Q: The target is the putative transcriptional regulator ycf27 from Actinoplanes, possibly just one domain of it.

Target sequence: MDQPLVVVAEDDRDVRDLLTFFLEKAGYRTIGAHDGATAARLLTTTRPAALITDVHMPDMNGMDLCRLARRTFATQDIPIIMFSANTHQHDMQAGITAGADSYLPKPLSPSAVVSRLDELLSAGGLRRRDDVPAHTRAAVGGVFTLAGS

Starting minibinder: MSKKEKKEEQKEFIEKLIESLFIQFQALQEEYKERKKEKENSGNGDGEEASEEVKKLAKELEKILKILMRLKERLEKVEQ

A: Every structure and outcome here comes from computer prediction, with nothing measured in an experiment.

Q: What do L17F, Q24E and I64V do together to the starting binder?

A: Predicted affinity falls. In the binder's first helix, Phe17 keeps leucine's contact with target Leu18 and adds Val15 and Pro107, while Glu24 stays against target Phe22. Val64, in the second helix, still meets target Phe21, and binder Leu28 now rests there too. A charge beside an aromatic ring or a smaller side chain at 64 may outweigh the added contacts, but the changes cannot be separated. The start remains the parent sequence.

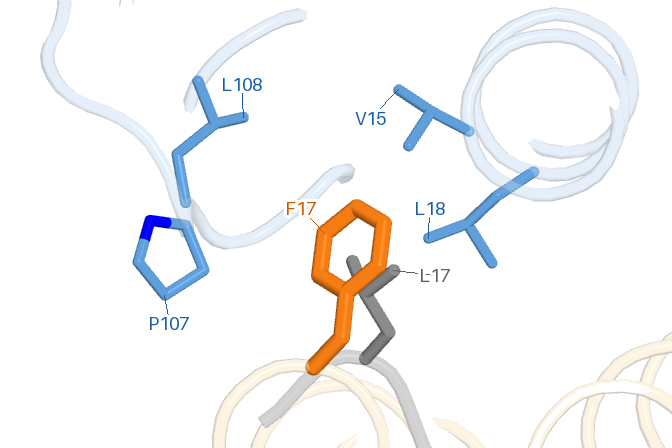
L17F near target Val15, Leu18, Pro107 and Leu108, with the old side chain gray, the new one orange and target residues blue. Throughout, dashed lines are the polar contacts of just the one model drawn; only those that persist from model to model count as bonds in the text.

Q: What about I23L?

A: Predicted affinity holds about level. Neither isoleucine nor leucine at this first-helix position keeps in contact with the target, and the two are chemically alike. The change is not kept.

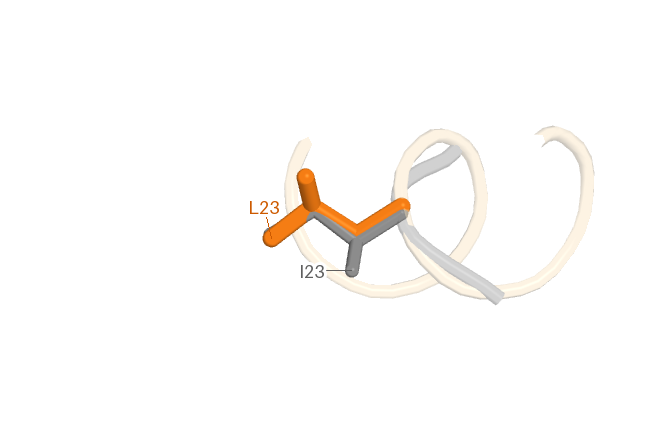
Close-up of I23L, with no target residue in view.

Q: And I23L combined with Q24M and L28I?

A: This is expected to help greatly. Binder Gln24 met only target Phe22, whereas Met24 lies against both Phe21 and Phe22. Leu28 just grazed target Phe21 and Lys25, and Ile28 settles against them. Leu23 stays off the interface, and binder Phe13 loses target Lys106. Since I23L alone made little difference, the gain probably comes from better nonpolar cover of the aromatic patch by one or both of the other changes. All three enter the parent sequence.

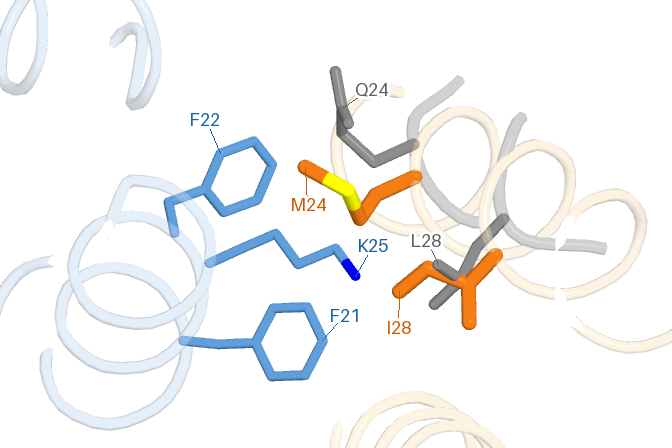
Q24M and L28I beside target Phe21, Phe22 and Lys25.

Q: How do I64M, I67M and R70M fare in the second helix?

A: Predicted affinity falls sharply. Met64 still meets target Phe21, and position 67 shifts from target Asp17 to Phe21. Binder Arg70 lay against target Arg13, despite their like charges, and formed salt bridges with Asp14 and Asp17; Met70 merely brushes Asp14. The bridge from binder Glu31 to target Lys25 also goes. Losing these charge pairs is a plausible cause, though no change is isolated. The parent sequence stays.

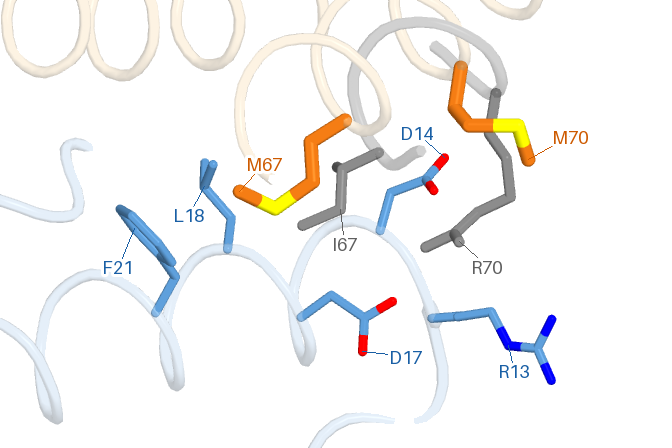
I67M and R70M with target Arg13, Asp14, Asp17, Leu18 and Phe21.

Q: What happens with I28A alone?

A: It is expected to hurt badly. Binder Ile28 rested against target Phe21 and Lys25, and alanine holds neither. Further along the helix, binder Leu17 loses target Leu18 and binder Ser20 loses target Pro110, although Phe13 regains target Lys106. The larger hydrophobic side chain seems to help seat the whole helix, so Ile28 stays.

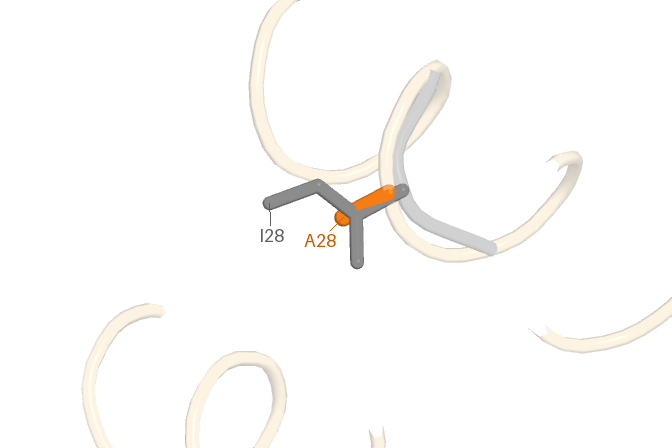
I28A, with the parent binder overlaid on the variant's pose and no target residue in view.

Q: What do E31D and E60G do?

A: They bring a large fall in predicted affinity. Binder Glu31 and Glu60, one on each helix, both formed salt bridges with target Lys25, and Glu60 also lay against Phe21. The shorter Asp31 has no lasting target contact, and Gly60 only grazes Phe21. Lys25 thus loses its partners, and glycine may also loosen the helix. Neither change is kept.

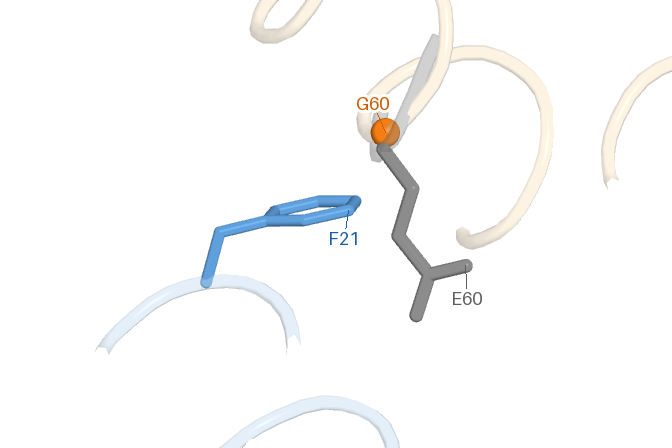
E60G near target Phe21, with the parent binder overlaid on the variant's pose.

Q: And F13Y with E60R?

A: Predicted affinity falls steeply. Binder Tyr13 keeps phenylalanine's contacts with target Val15 and Pro107 and adds Lys106. Arg60 still lies along target Phe21 and Lys25, but puts a positive charge where glutamate made a salt bridge, and binder Glu31 loses its own bridge to that lysine. Repulsion is a likely explanation, though the tyrosine may contribute. The parent sequence is unchanged.

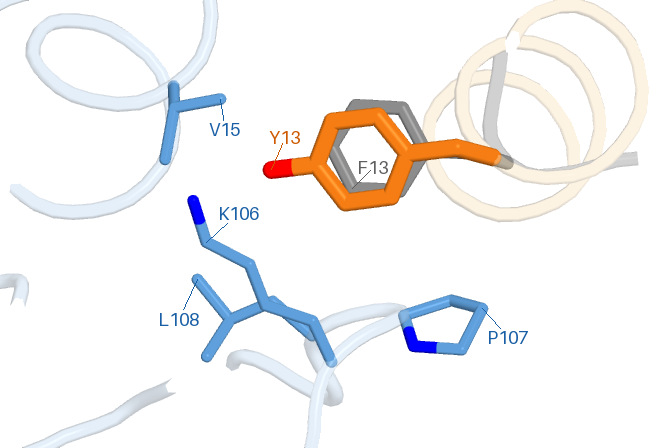
F13Y beside target Val15, Lys106, Pro107 and Leu108.

Q: What does L17M do by itself?

A: Predicted affinity rises. Binder Leu17 met only target Leu18, while Met17 spreads across Asp14, Val15 and Leu18, and binder Phe13 picks up target Lys106. Methionine's flexible, unbranched chain probably follows this surface better than leucine does. The earlier Phe17 also reached further, yet that variant, with its other changes, did worse, so reach alone is no guarantee. Met17 joins the parent sequence.

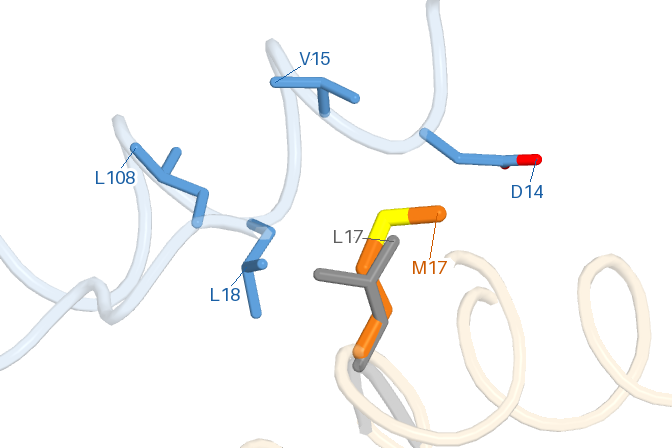
L17M among target Asp14, Val15, Leu18 and Leu108.

Q: How about I67F and R70L?

A: The pair is expected to hurt severely. Binder Ile67 lay against target Asp17, and Arg70 bridged to Asp14 and Asp17. The variant cannot be placed reliably on the target, so its contacts are unknown. Leucine cannot pair with those acids and phenylalanine may crowd the site, but both ideas are inferences. The changes are dropped.

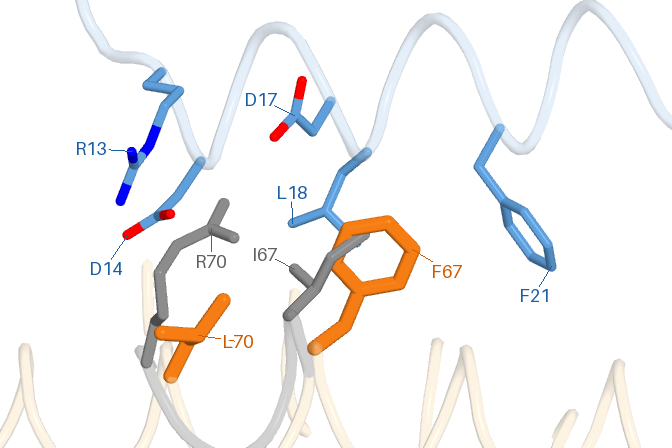
I67F and R70L with target Arg13, Asp14, Asp17, Leu18 and Phe21.

Q: What comes of L21K, R70N and R74E?

A: Predicted affinity falls a long way. Binder Leu21 sat against target Leu18, Arg70 paired with Asp14 and Asp17, and Arg74 paired with Asp12 and Asp14. The binder now takes another pose, in which none of the new residues holds the target. Putting charge at a hydrophobic contact, removing a positive charge and reversing another beside the acidic patch could each be responsible. None is carried forward.

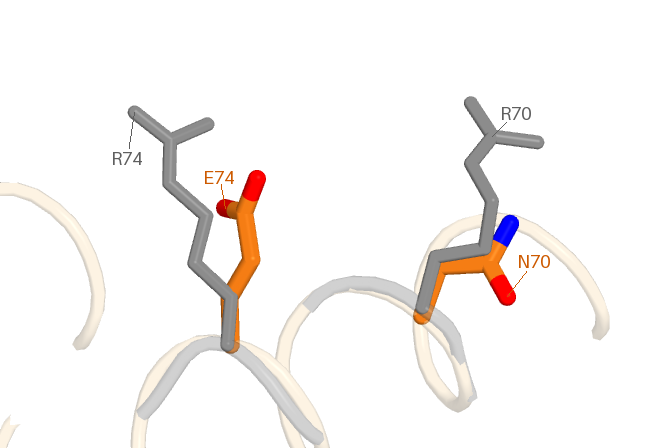
R70N and R74E, with the parent binder overlaid on the variant's pose and no target residue in view.

Q: And K16T, G45K and E60Q?

A: There is little change in predicted affinity. Binder Thr16 meets target Pro107 as lysine did, and position 45 remains away from the target. Gln60 lies against target Phe21 and Lys25, replacing the salt bridge with a hydrogen bond, while binder Lys63 gains a bridge to target Glu24. A neutral polar partner for Lys25 seems acceptable, though the new bridge may mask a cost. The parent sequence stays.

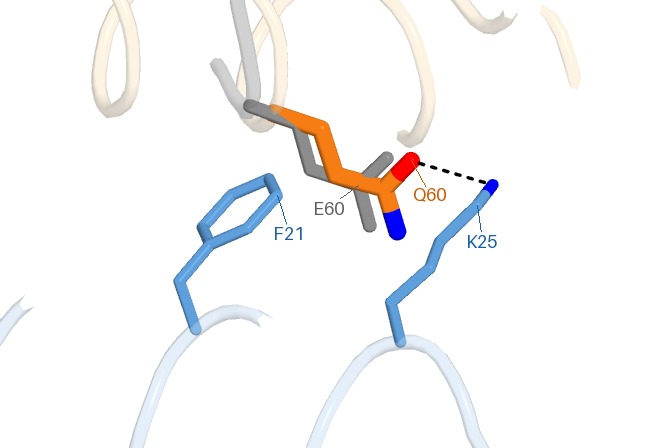
E60Q beside target Phe21 and Lys25.

Q: What do F13A and I67M do?

A: Together they are expected to help. Binder Phe13 covered target Val15, Lys106 and Pro107, whereas Ala13 only skims Pro107. Met67 keeps isoleucine's contact with target Asp17 and adds Phe21. Extra cover of that ring may be the benefit, or removing the bulky Phe13 may let the helices settle. Met67 also appeared in the much poorer variant with I64M and R70M, so context matters and neither change can take sole credit. Both enter the parent sequence.

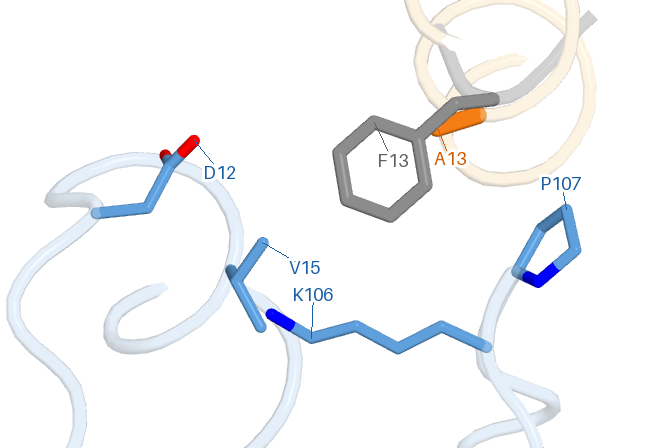
F13A near target Asp12, Val15, Lys106 and Pro107.

Q: How does A27F with E49K compare?

A: Predicted affinity is about the same. Binder Ala27, in the first helix, made no lasting target contact, and Phe27 reaches target Ala139, outside the main site. Position 49, in the second helix, stays clear of the target with either charge. The peripheral contact appears to add little, and neither change is kept.

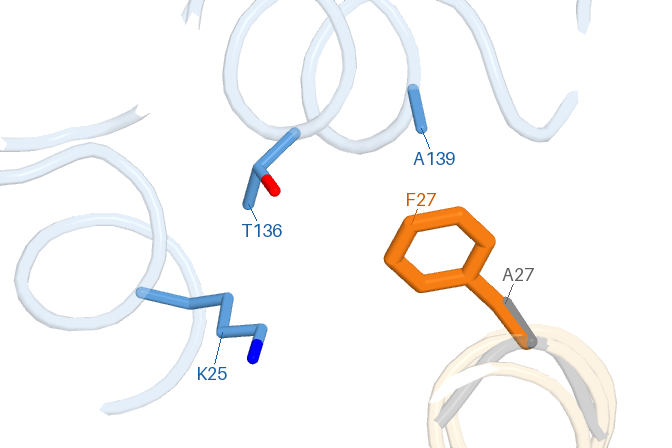
A27F with target Lys25, Thr136 and Ala139, the parent binder overlaid on the variant's pose.

Q: What about K16S, R35Y and K59R?

A: They are expected to make little difference. Binder Lys16 lay against target Pro107, while the shorter serine only brushes Pro107 and Leu108. Positions 35 and 59 are off the interface before and after. The lysine's contact with this target loop seems dispensable, but with no gain the parent sequence stands.

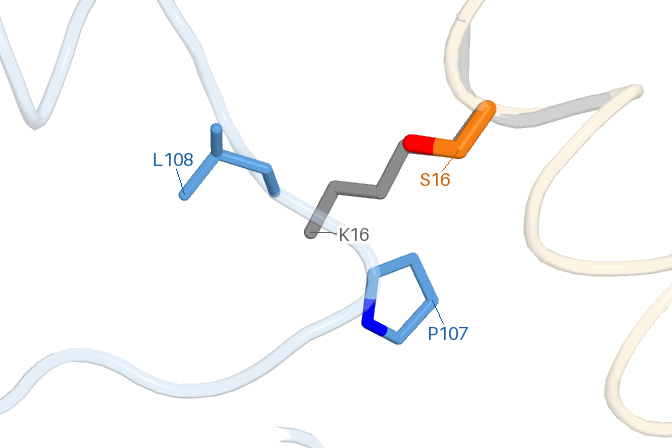
K16S near target Pro107 and Leu108, with the parent binder overlaid on the variant's pose.

Q: And K16S paired with G43N?

A: Again predicted affinity hardly moves. Binder Ser16 makes the same light contact with target Pro107 and Leu108, and position 43, in the loop between the binder's helices, engages the target as neither glycine nor asparagine. This supports position 16 being tolerant. Neither change is adopted.

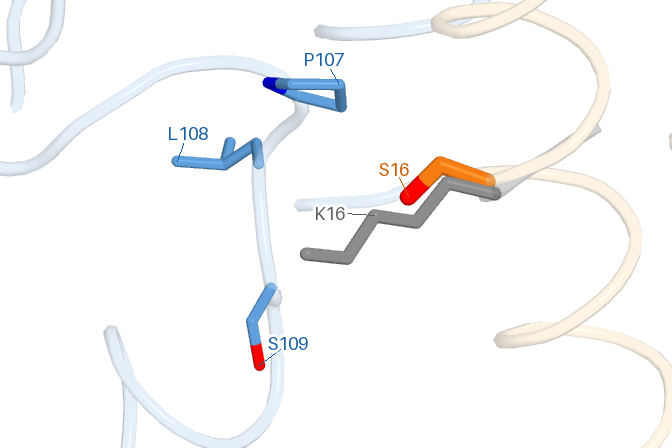
K16S beside target Pro107, Leu108 and Ser109.

Q: What does A27F do with E79R?

A: Predicted affinity stays roughly where it was. This time binder Phe27 just grazes target Lys25, and position 79, at the end of the second helix, remains away from the target. The ring's partners differ between the variants that carry it, which suggests it has no well-defined pocket. The parent sequence is retained.

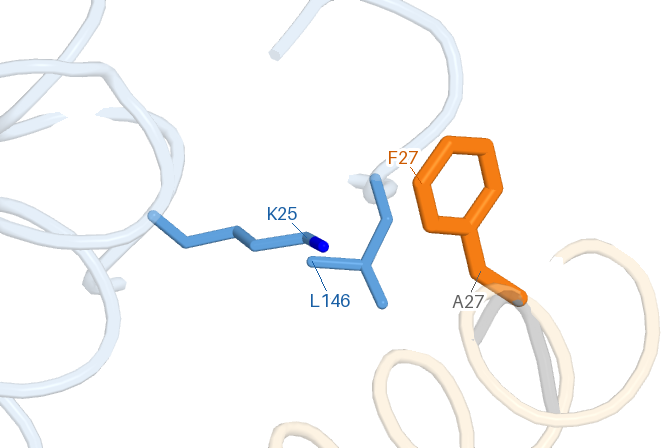
A27F with target Lys25 and Leu146, the parent binder overlaid on the variant's pose.

Q: How does E12Y fare?

A: It is expected neither to help nor to hurt. Binder Glu12, in the first helix, only skimmed target Pro107, and Tyr12 rests against it. Aromatic rings often sit well on proline, but this added contact brings no clear gain, and the contacts do not show why. Glu12 stays.

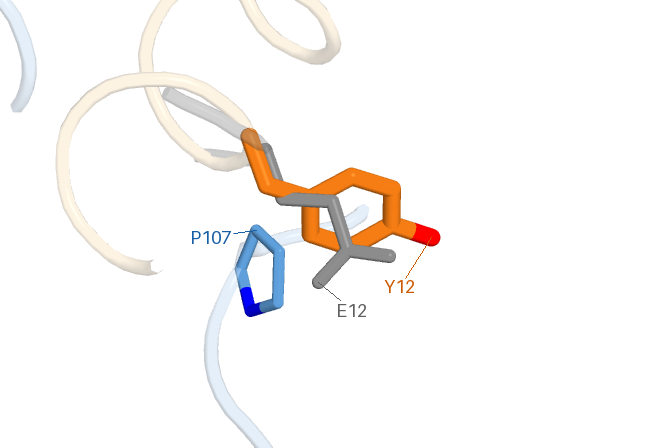
E12Y beside target Pro107.

Q: What happens with M17K and S20G?

A: Predicted affinity falls heavily. Binder Met17 covered target Asp14, Val15 and Leu18, and Ser20 met target Pro110. Neither replacement keeps hold of the target, and the binder adopts a different pose. Lysine's charge probably suits the valine and leucine surface poorly, while glycine removes a side chain and may weaken the helix. Their shares are unknown, and both are discarded.

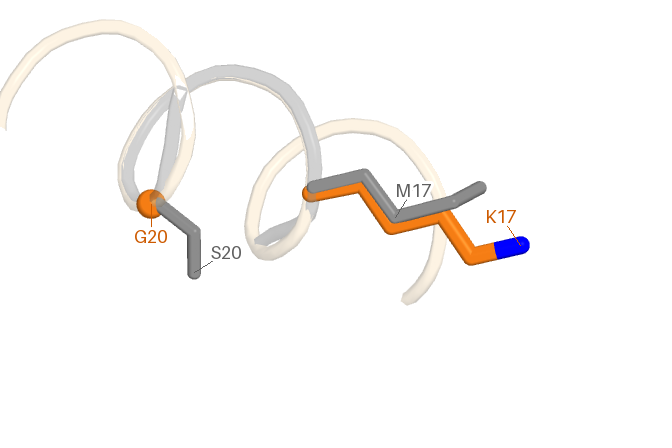
M17K and S20G, with the parent binder overlaid on the variant's pose and no target residue in view.

Q: And L21M, E31D and R70S?

A: These are expected to hurt a great deal. The binder shifts pose, losing Leu21's contact with target Leu18, Glu31's bridge to target Lys25, and Arg70's bridges to target Asp14 and Asp17. None of the replacements stays in touch with the target. Shortening the charged residue at 31 and removing the charge at 70 may loosen both ends of the interface, though Met21 could also matter. The parent sequence stands.

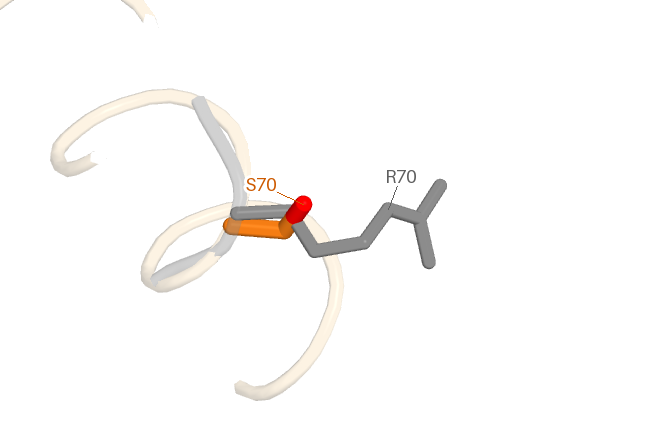
R70S, with the parent binder overlaid on the variant's pose and no target residue in view.

Q: Which design comes out best overall?

A: The one carrying F13A, L17M, I23L, Q24M, L28I and I67M. Its predicted affinity is far above the start's, and its interface is modelled with confidence.

Final sequence: MSKKEKKEEQKEAIEKMIESLFLMFQAIQEEYKERKKEKENSGNGDGEEASEEVKKLAKELEKILKMLMRLKERLEKVEQ

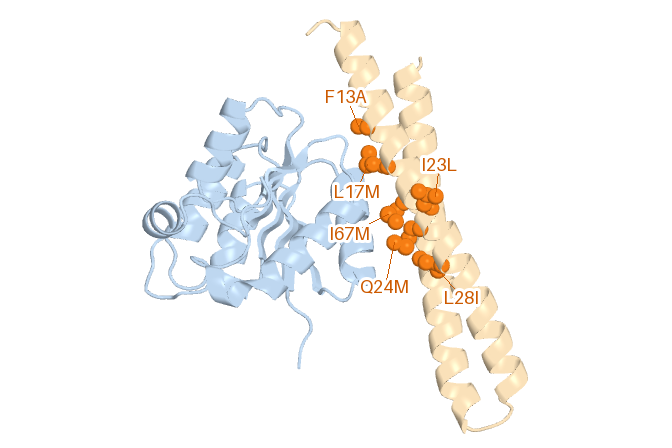
The whole final complex, with the target pale blue, the binder pale orange and side chains that differ from the start as orange spheres.

Q: What does this target want from a binder?

A: The predictions favor a hydrophobic center with charge pairs on either side. Binder Met17 and Leu21 cover target Leu18, with Met17 extending to Asp14 and Val15, and Ser20 sits close against target Pro110. Binder Met24, Ile28, Ile64 and Met67 surround target Phe21, and Met24 also reaches Phe22. Single changes give the clearest support to flexible methionine at 17 and a sizeable hydrophobic side chain at 28.

On one side, the predictions favor binder Arg70 and Arg74 facing target Asp12, Asp14 and Asp17. Every variant replacing Arg70 does far worse, though each carries other changes too. On the other side, target Lys25 is best served by glutamate at binder position 31 and glutamate, or perhaps glutamine, at 60.

The poorer variants argue against alanine at 28 and, less directly, against charge at 17, 21 or 24, aspartate at 31, glycine at 20 or 60, arginine at 60 and an acid at 74. Binder position 13 needs no large ring, and the changes tried at 12, 16 and 27, or away from the interface, offer little predicted gain.